User: The target is a DUF2007 domain-containing protein from unclassified Bacteroidota: MEHNWTKVFTTTNPIEAEIILSMLHEHDIEAVEMNKRDSSYLAFGTVEVYCPAEKAITALHLINNNDLI

The starting binder is a nanobody: QVQLVESGGGLVQPGGSLRLSCAASGSIADMLAVGWYRQAPGEQRESVASMPRDGYKVYADSVKGRFTISRDNAKNTVALQMNSLKPEDTAVYYCHALADEDDEPVQYWGQGTQVTVSS

Modelled complex:
């Protein structure tokens, strides 16, 4: 009943986040990024990728087995 | 707080079309994603169409080629054009928005609008 969103990827490199996002979309997984760079003195901050919890296991498998990053 | 109000549901014959509209009380341009879910009696709510902020459109396999999601950021509206409707599309359709509130993803849901496809 609850449709939670969960974090499946974190990076300091926005290009990596875009690659992961595009890959998940290509596999029909709804995914969004949250940019937390403005809140970090590391300036460079983090970009996090979230997807619905029911897709998280599939998303993690895709992320862990990708050759693009 | 964001309120979502759906309209456009109703009874339609198989093969017919409906256009659902969702009015948001706040800016949808700032949402992480907007979309549509549906729930048929006895089933879990499922994603039908989603549009993350970057404008990419994600559809359920069962609706690809028949449904089109769109949004108008100036009017704070999200729409779902539903063509070639089938009895299997009968469900309550919910407008959905995902917001970034204090670095947490927060979901907003409309009240739902009934779509019934029947002879």
């Amino acid at each position: 009943m609850e449709h939670n969103w969960t974090k499946v990827f974190t990076t300091t490199n926005p290009i990596e986040a875009e690659i992961i996002l595009s890959m998940l979309h290509e596999h029909d997984i709804e995914a969004v990024e949250m940019n937390k760079r403005d809140s970090s003195y590391l300036a460079f901050g983090t970009v996090e990728v979230y997807c619905p919890a029911e897709k998280a296991i599939t998303a993690l498998h895709l992320i862990n087995n990708n050759d693009l990053i | 707080q964001v309120q979502l109000v759906e309209s456009g549901g109703g009874l339609v014959q198989p093969g017919g079309s409906l256009r659902l509209s969702c009015a948001a009380s706040g800016s949808i341009a700032d949402m992480l994603a907007v979309g549509w879910y549906r729930q048929a009696p006895g089933e879990q709510r499922e994603s039908v169409a989603s549009m993350p902020r970057d404008g990419y459109k994600v559809y359920a396999d069962s609706v690809k080629g028949r449904f089109t999601i769109s949004r108008d950021n100036a009017k704070n509206t999200v729409a779902l054009q539903m063509n070639s409707l089938k009895p299997e599309d009968t469900a309550v359709y919910y407008c959905h928005a995902l917001a970034d509130e204090d670095d947490e993803p927060v979901q907003y849901w409309g009240q739902g609008t009934q779509v019934t496809v029947s002879s």

Where do they meet?

Advisor: Numbering sequentially along each chain, the nanobody's CDR1 and CDR3 loops cover target strand residues Trp5, Val32, Met34 and Tyr50. CDR2 and the framework meet a more polar region, including target His3, His25, Asp28 and Glu30. All structures and binding changes here are computed predictions, not measurements.

User: Binder Asp54 in CDR2 grazes target Leu21 and His25, while Asp103 in CDR3 has packing and a backbone hydrogen bond with target Lys36. Is predicted binding enhanced by Asp54Glu with Asp103Asn?

Advisor: No, it is essentially unaltered in the model, so the parent sequence stays. Glu54 reaches target Leu21 but nears the target's negative Glu33, and Asn103 keeps only the packing. Small gains and losses may cancel.

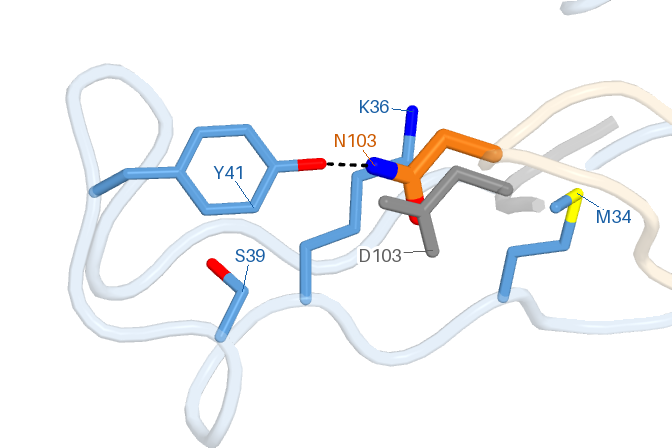
Asp103Asn near target Met34 and Lys36, with the old side chain gray, the new one orange and target residues blue. Throughout, dashed lines are the polar contacts of just the one model drawn; the description keeps to bonds found in a majority of the models.

User: Binder Gln107 in CDR3 lies against target Trp5, hydrogen bonding to it and to the target's His3 backbone. Is the Gln107Leu variant worse at binding than the parent sequence?

Advisor: Yes, it is predicted to be worse. Leucine touches target His3, but its hydrocarbon side chain cannot make either hydrogen bond, which probably explains the loss.

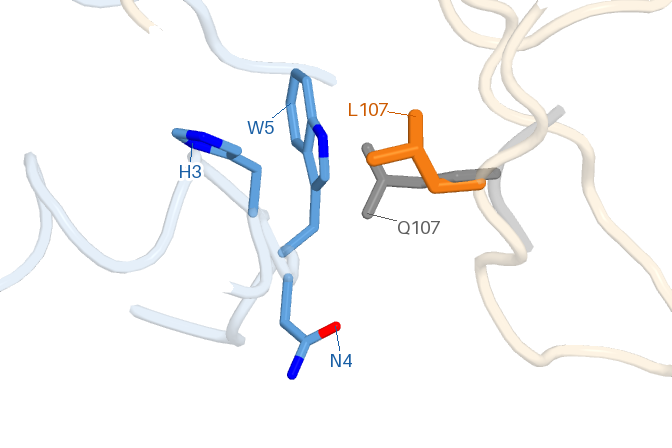
Gln107Leu beside target His3 and Trp5.

User: Binder Leu32 in CDR1 rests on target Val32 and Met34, and Ser50 in CDR2 hydrogen bonds to target Glu30. With Leu32Trp and Ser50Asn, is binding tightened or loosened?

Advisor: Greatly loosened, going by the prediction, which yields no reliable arrangement of the pair. Both replacements are larger and may crowd the interface, but neither can be blamed alone.

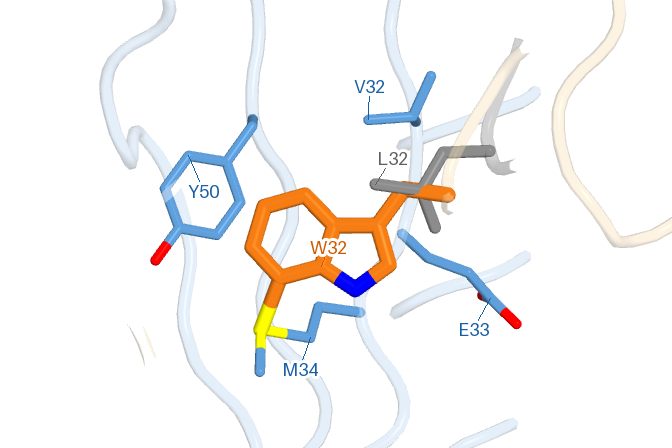
Leu32Trp with target Val32, Met34 and Tyr50.

User: Binder Leu98 in CDR3 touches target Trp5 and shares target Val32 with binder Leu32. Does Leu32His with Leu98Asp retain, exceed or fall short of the parent sequence's binding?

Advisor: It is predicted to fall far short, with no dependable placement of the nanobody. Polar or charged groups are costly to bury, so they probably suit this hydrophobic patch poorly.

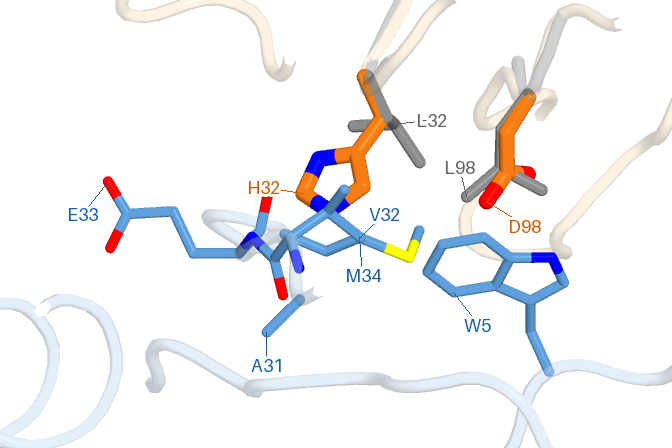
Leu98Asp and Leu32His laid onto the parent sequence's pose, near target Trp5, Val32 and Met34.

User: Binder His96 in CDR3 touches target Trp5, and Asp103 meets target Lys36. Tell me whether His96Pro with Asp103Gly affects binding.

Advisor: It seems to: predicted binding weakens. Pro96 makes no lasting contact, and Gly103 keeps only the backbone bond to target Lys36. Binder Gln107 also loses its bond to target His3 and its packing on target Trp5. Proline restricts a backbone and glycine frees it, so either could unsettle the loop.

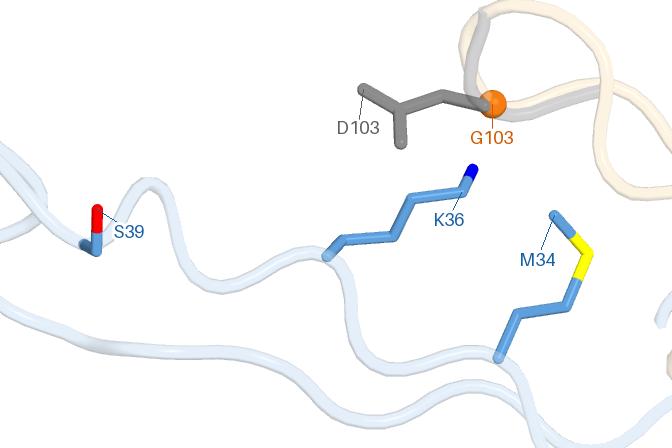
Asp103Gly near target Met34 and Lys36.

User: Binder Asp100 in CDR3 sits against target Met34, and Gln107 bonds to target His3 and Trp5. Is binding enhanced by Asp100Leu with Gln107Asp?

Advisor: No, modelled binding is sharply diminished, and the complex is too uncertain to read. Aspartate lacks glutamine's hydrogen bond donor, which may matter, though Leu100 could also contribute.

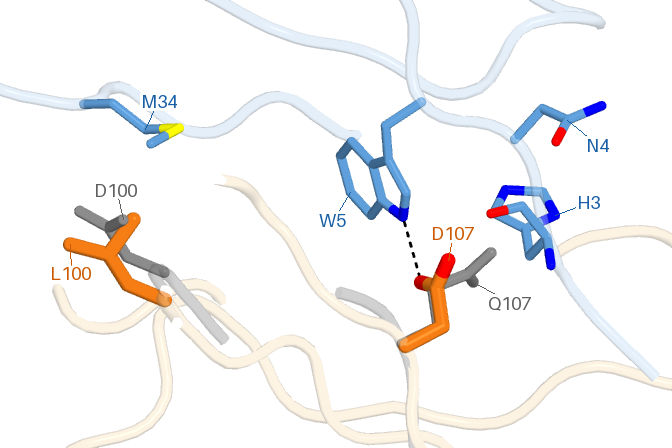
Gln107Asp and Asp100Leu with target His3, Trp5 and Met34.

User: Binder Pro105 in CDR3 nestles among target Trp5, Met34 and Tyr50, and binder Leu98 covers target Trp5 and Val32. Is a variant with Leu98Phe and Pro105Phe worse at binding?

Advisor: Yes, it is predicted to be much worse, and no convincing complex emerges. Hydrophobicity alone seems insufficient: the rings may be too bulky, or the loop may need proline's rigidity.

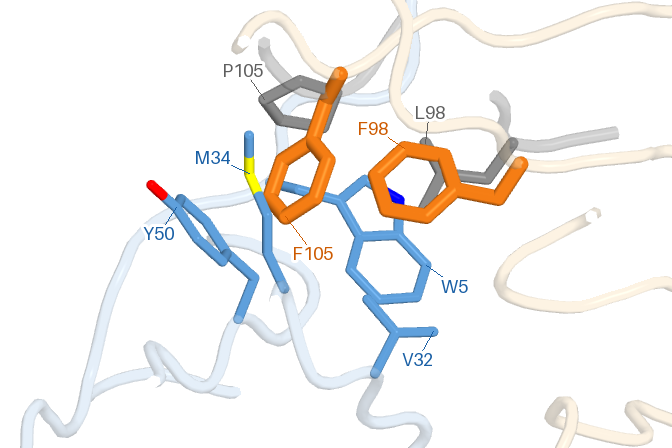
Pro105Phe and Leu98Phe with target Trp5, Val32, Met34 and Tyr50.

User: Binder Ala33 in CDR1 only just reaches target Val32. With Ala33Leu, is binding tightened or loosened?

Advisor: Tightened, by the look of the model, and this becomes the parent sequence. Leu33 packs against target Trp5 and Val32, while binder Val58 gains contact with target His25. Leucine likely fills hydrophobic space that alanine leaves empty.

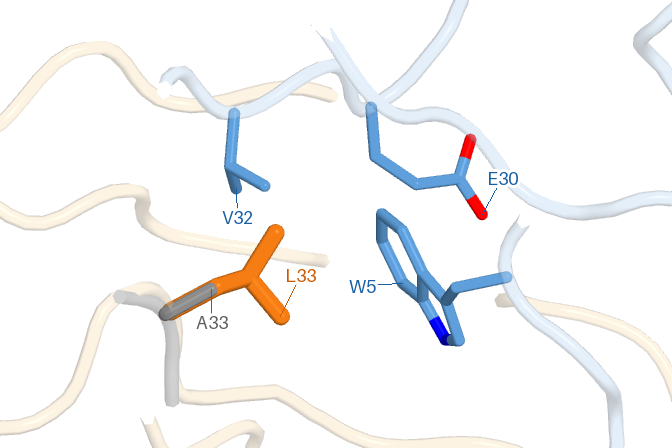
Ala33Leu beside target Trp5, Glu30 and Val32.

User: Binder Asp103 still has its packing and backbone bond with target Lys36. Determine whether Asp103Gln retains, exceeds or falls short of the new parent sequence's binding.

Advisor: It retains it in the prediction and is not carried forward. Glutamine keeps both interactions, suggesting that the negative charge is dispensable.

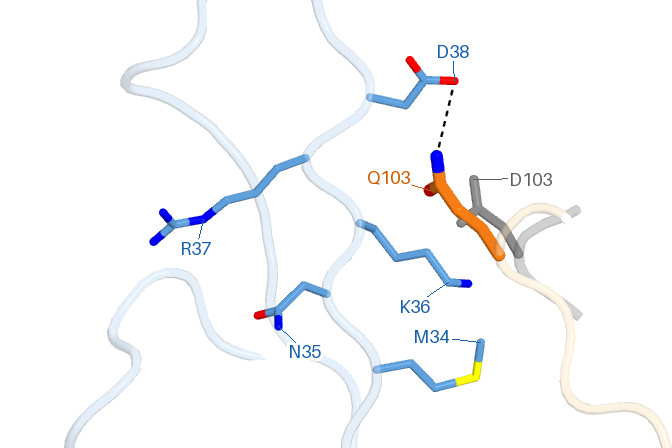
Asp103Gln near target Met34, Lys36 and Arg37.

User: Binder Asp100 and Pro105 both lie against target Met34, with the proline also meeting target Trp5 and Tyr50. Does Asp100Leu with Pro105Arg affect binding?

Advisor: It seems to: predicted binding weakens greatly, and the nanobody cannot be placed with any certainty. A long, charged arginine is probably a poor substitute for compact proline here. However, Asp100Leu also appears in an earlier variant with a large loss, so either mutation could be responsible.

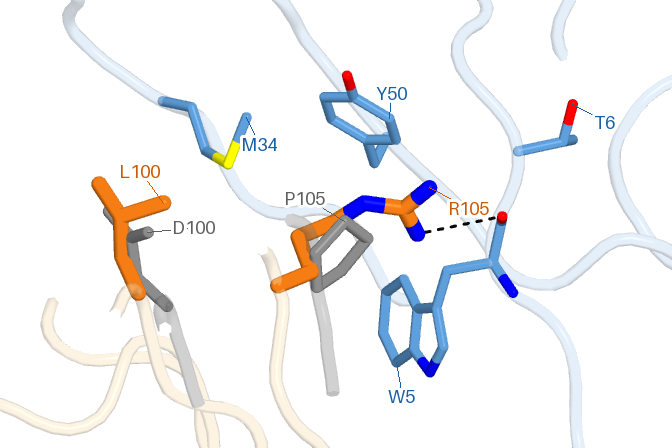
Pro105Arg and Asp100Leu with target Trp5, Met34 and Tyr50.

User: Binder Val58 in CDR2 touches target His25, Asp28 and Glu30, and binder Asp100 touches target Met34. Is binding enhanced by Val58Leu with Asp100Asn?

Advisor: Yes, computed binding is enhanced, and both mutations join the parent sequence. Leu58 adds target Ile29 to its contacts, Asn100 stays on target Met34, and binder Tyr37 regains a hydrogen bond to target Glu30 seen in the starting design. The gain could come from leucine's longer reach or the removal of a charge beside methionine.

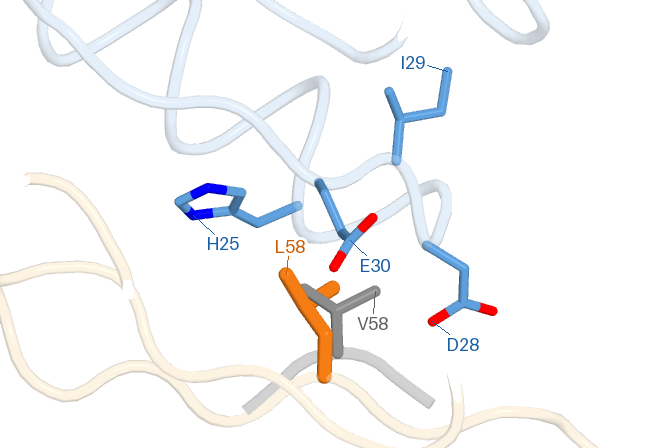
Val58Leu beside target His25, Asp28, Ile29 and Glu30.

User: Binder Asp54 now sits near target Glu18, another negative residue. Is the Asp54Asn variant worse at binding than the parent sequence?

Advisor: No, it is predicted to be equivalent, so aspartate stays. Asn54 removes the pairing of like charges but only brushes target Leu21 and His25. This position is probably too peripheral to matter much.

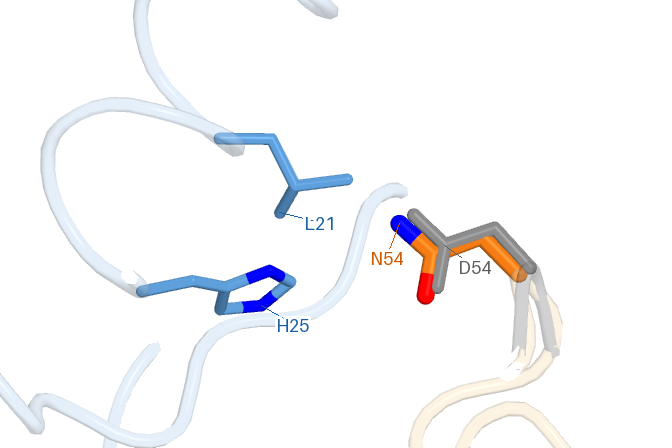
Asp54Asn near target Leu21 and His25.

User: Binder Leu33 rests on target Trp5 and Val32, while binder Gln107 hydrogen bonds to target His3 and Trp5. With Leu33Ile and Gln107Asn, is binding tightened or loosened?

Advisor: Tightened, according to the prediction, and both are carried forward. Ile33 keeps leucine's contacts and adds target Glu30. Asn107 preserves both hydrogen bonds while shifting its packing from target Trp5 to His3. Binder His96 also picks up target His3, and binder Trp109 reaches target Met1. The different branching, the shorter amide or both may refine the fit without changing the chemistry.

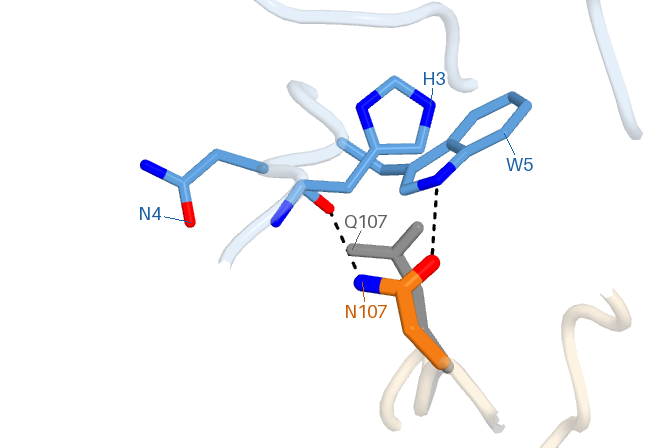
Gln107Asn beside target His3 and Trp5.

User: Binder Pro52 in CDR2 leans on His25 in a target helix. Does Pro52Tyr retain, exceed or fall short of this parent sequence's binding?

Advisor: Its modelled binding falls far short. Tyr52 hydrogen bonds to target His25 and the target's Ala31 backbone, but binder Leu32, Ile33 and Leu58 lose touch with target Met34, Glu30 and Ile29, respectively. The large ring may make its own contacts by wedging its neighbours away.

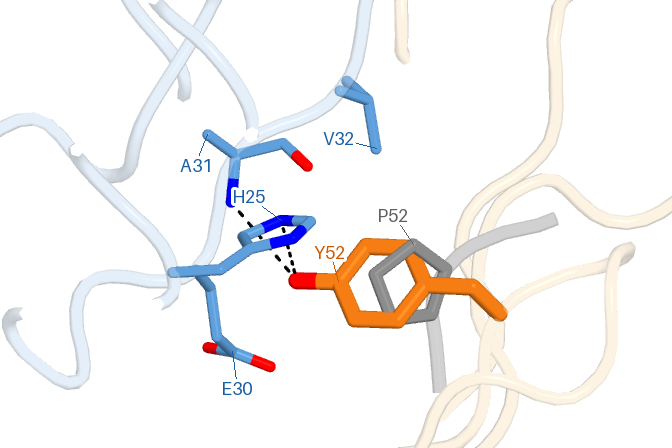
Pro52Tyr with target His25, Ala31 and Val32.

User: Binder Ile33 touches target Trp5, Glu30 and Val32, and binder Ser50 hydrogen bonds to that same glutamate. Tell me whether Ile33Val with Ser50Tyr affects binding.

Advisor: It seems to: computed binding drops steeply. Val33 no longer reaches target Glu30, and Tyr50 trades the bond to it for bonds to target His25 and the target's Ala31 backbone. Binder Pro52 and Leu58 lose target His25 and Ile29, respectively. Crowding by tyrosine is plausible, though the smaller valine may also cost something.

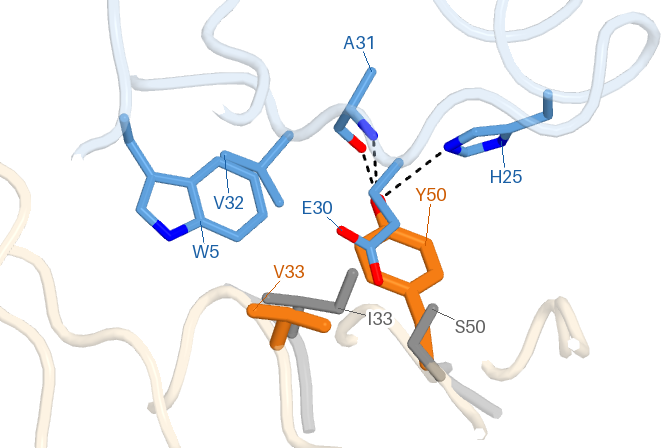
Ser50Tyr and Ile33Val with target Trp5, His25, Glu30, Ala31 and Val32.

User: Besides binder Ser50 on target Glu30, CDR2 places Tyr56 against target His25. Is binding enhanced by Ser50Arg with Tyr56His?

Advisor: No, it is expected to be diminished. Arg50 forms a salt bridge with target Glu30, and His56 stays on target His25. Yet the binder's framework Ser47 loses its bond to that glutamate, and binder Leu58 and Leu98 part from target Ile29 and Val32, respectively. Arginine's bulk may outweigh its attractive charge, or histidine may pack less well than tyrosine.

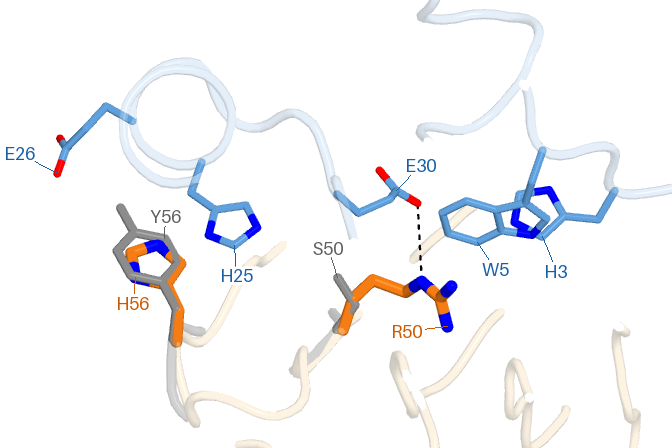
Ser50Arg and Tyr56His near target His25, Glu26 and Glu30.

User: Binder Ile33 sits among target Trp5, Glu30 and Val32, and binder Asn107 bonds to target His3 and Trp5. Is a variant with Ile33Lys and Asn107Glu worse at binding than the parent sequence?

Advisor: Yes, far worse in the prediction, with no trustworthy complex to inspect. Lysine would bring charge into a largely hydrophobic spot, and glutamate lacks the amide's hydrogen bond donor, so either might be the cause.

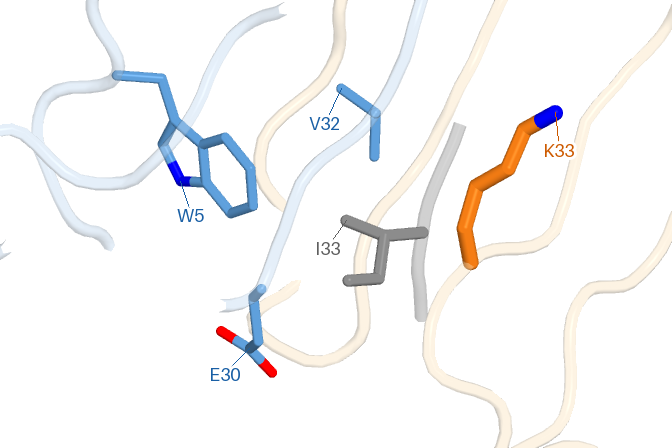
Ile33Lys with target Trp5, Glu30 and Val32.

User: Which design is best overall?

Advisor: The one carrying Ala33Ile, Val58Leu, Asp100Asn and Gln107Asn, which has a confidently modelled interface and is predicted to bind far better than the start. Its sequence is: QVQLVESGGGLVQPGGSLRLSCAASGSIADMLIVGWYRQAPGEQRESVASMPRDGYKLYADSVKGRFTISRDNAKNTVALQMNSLKPEDTAVYYCHALANEDDEPVNYWGQGTQVTVSS

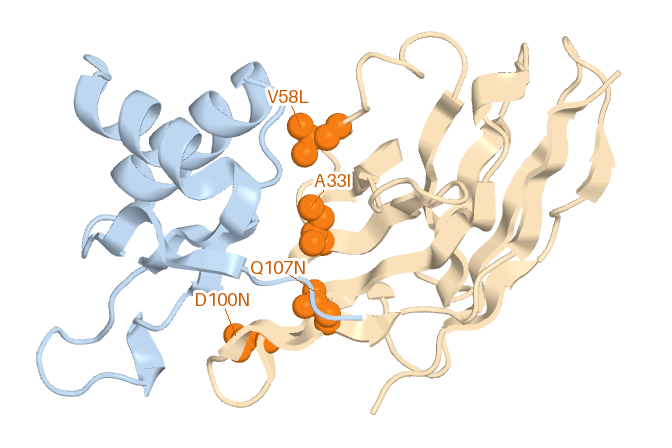
The whole final complex, with the target pale blue, the binder pale orange and side chains that differ from the start as orange spheres.

User: What does this target want from a binder?

Advisor: The predictions favor moderately sized hydrophobic side chains over target Trp5, Val32, Met34 and Tyr50: binder Leu32, Leu98 and Pro105, with isoleucine or leucine filling position 33. At binder position 107 they favor an amide that hydrogen bonds to both target Trp5 and the target's His3 backbone.

Around target Glu30, they favor hydrogen bonds from binder Tyr37, Ser47 and a small Ser50, with compact Pro52 against target His25. Binder Leu58 and Asn100 are favored as a pair, while positions 54 and 103 tolerate the conservative swaps tried.

The predictions argue against charges or large rings on the hydrophobic patch, losing the amide at binder position 107, and bulk at binder positions 50 and 52, though much of that evidence comes from paired mutations. A new hydrogen bond or salt bridge seems a poor trade when it disturbs the surrounding packing.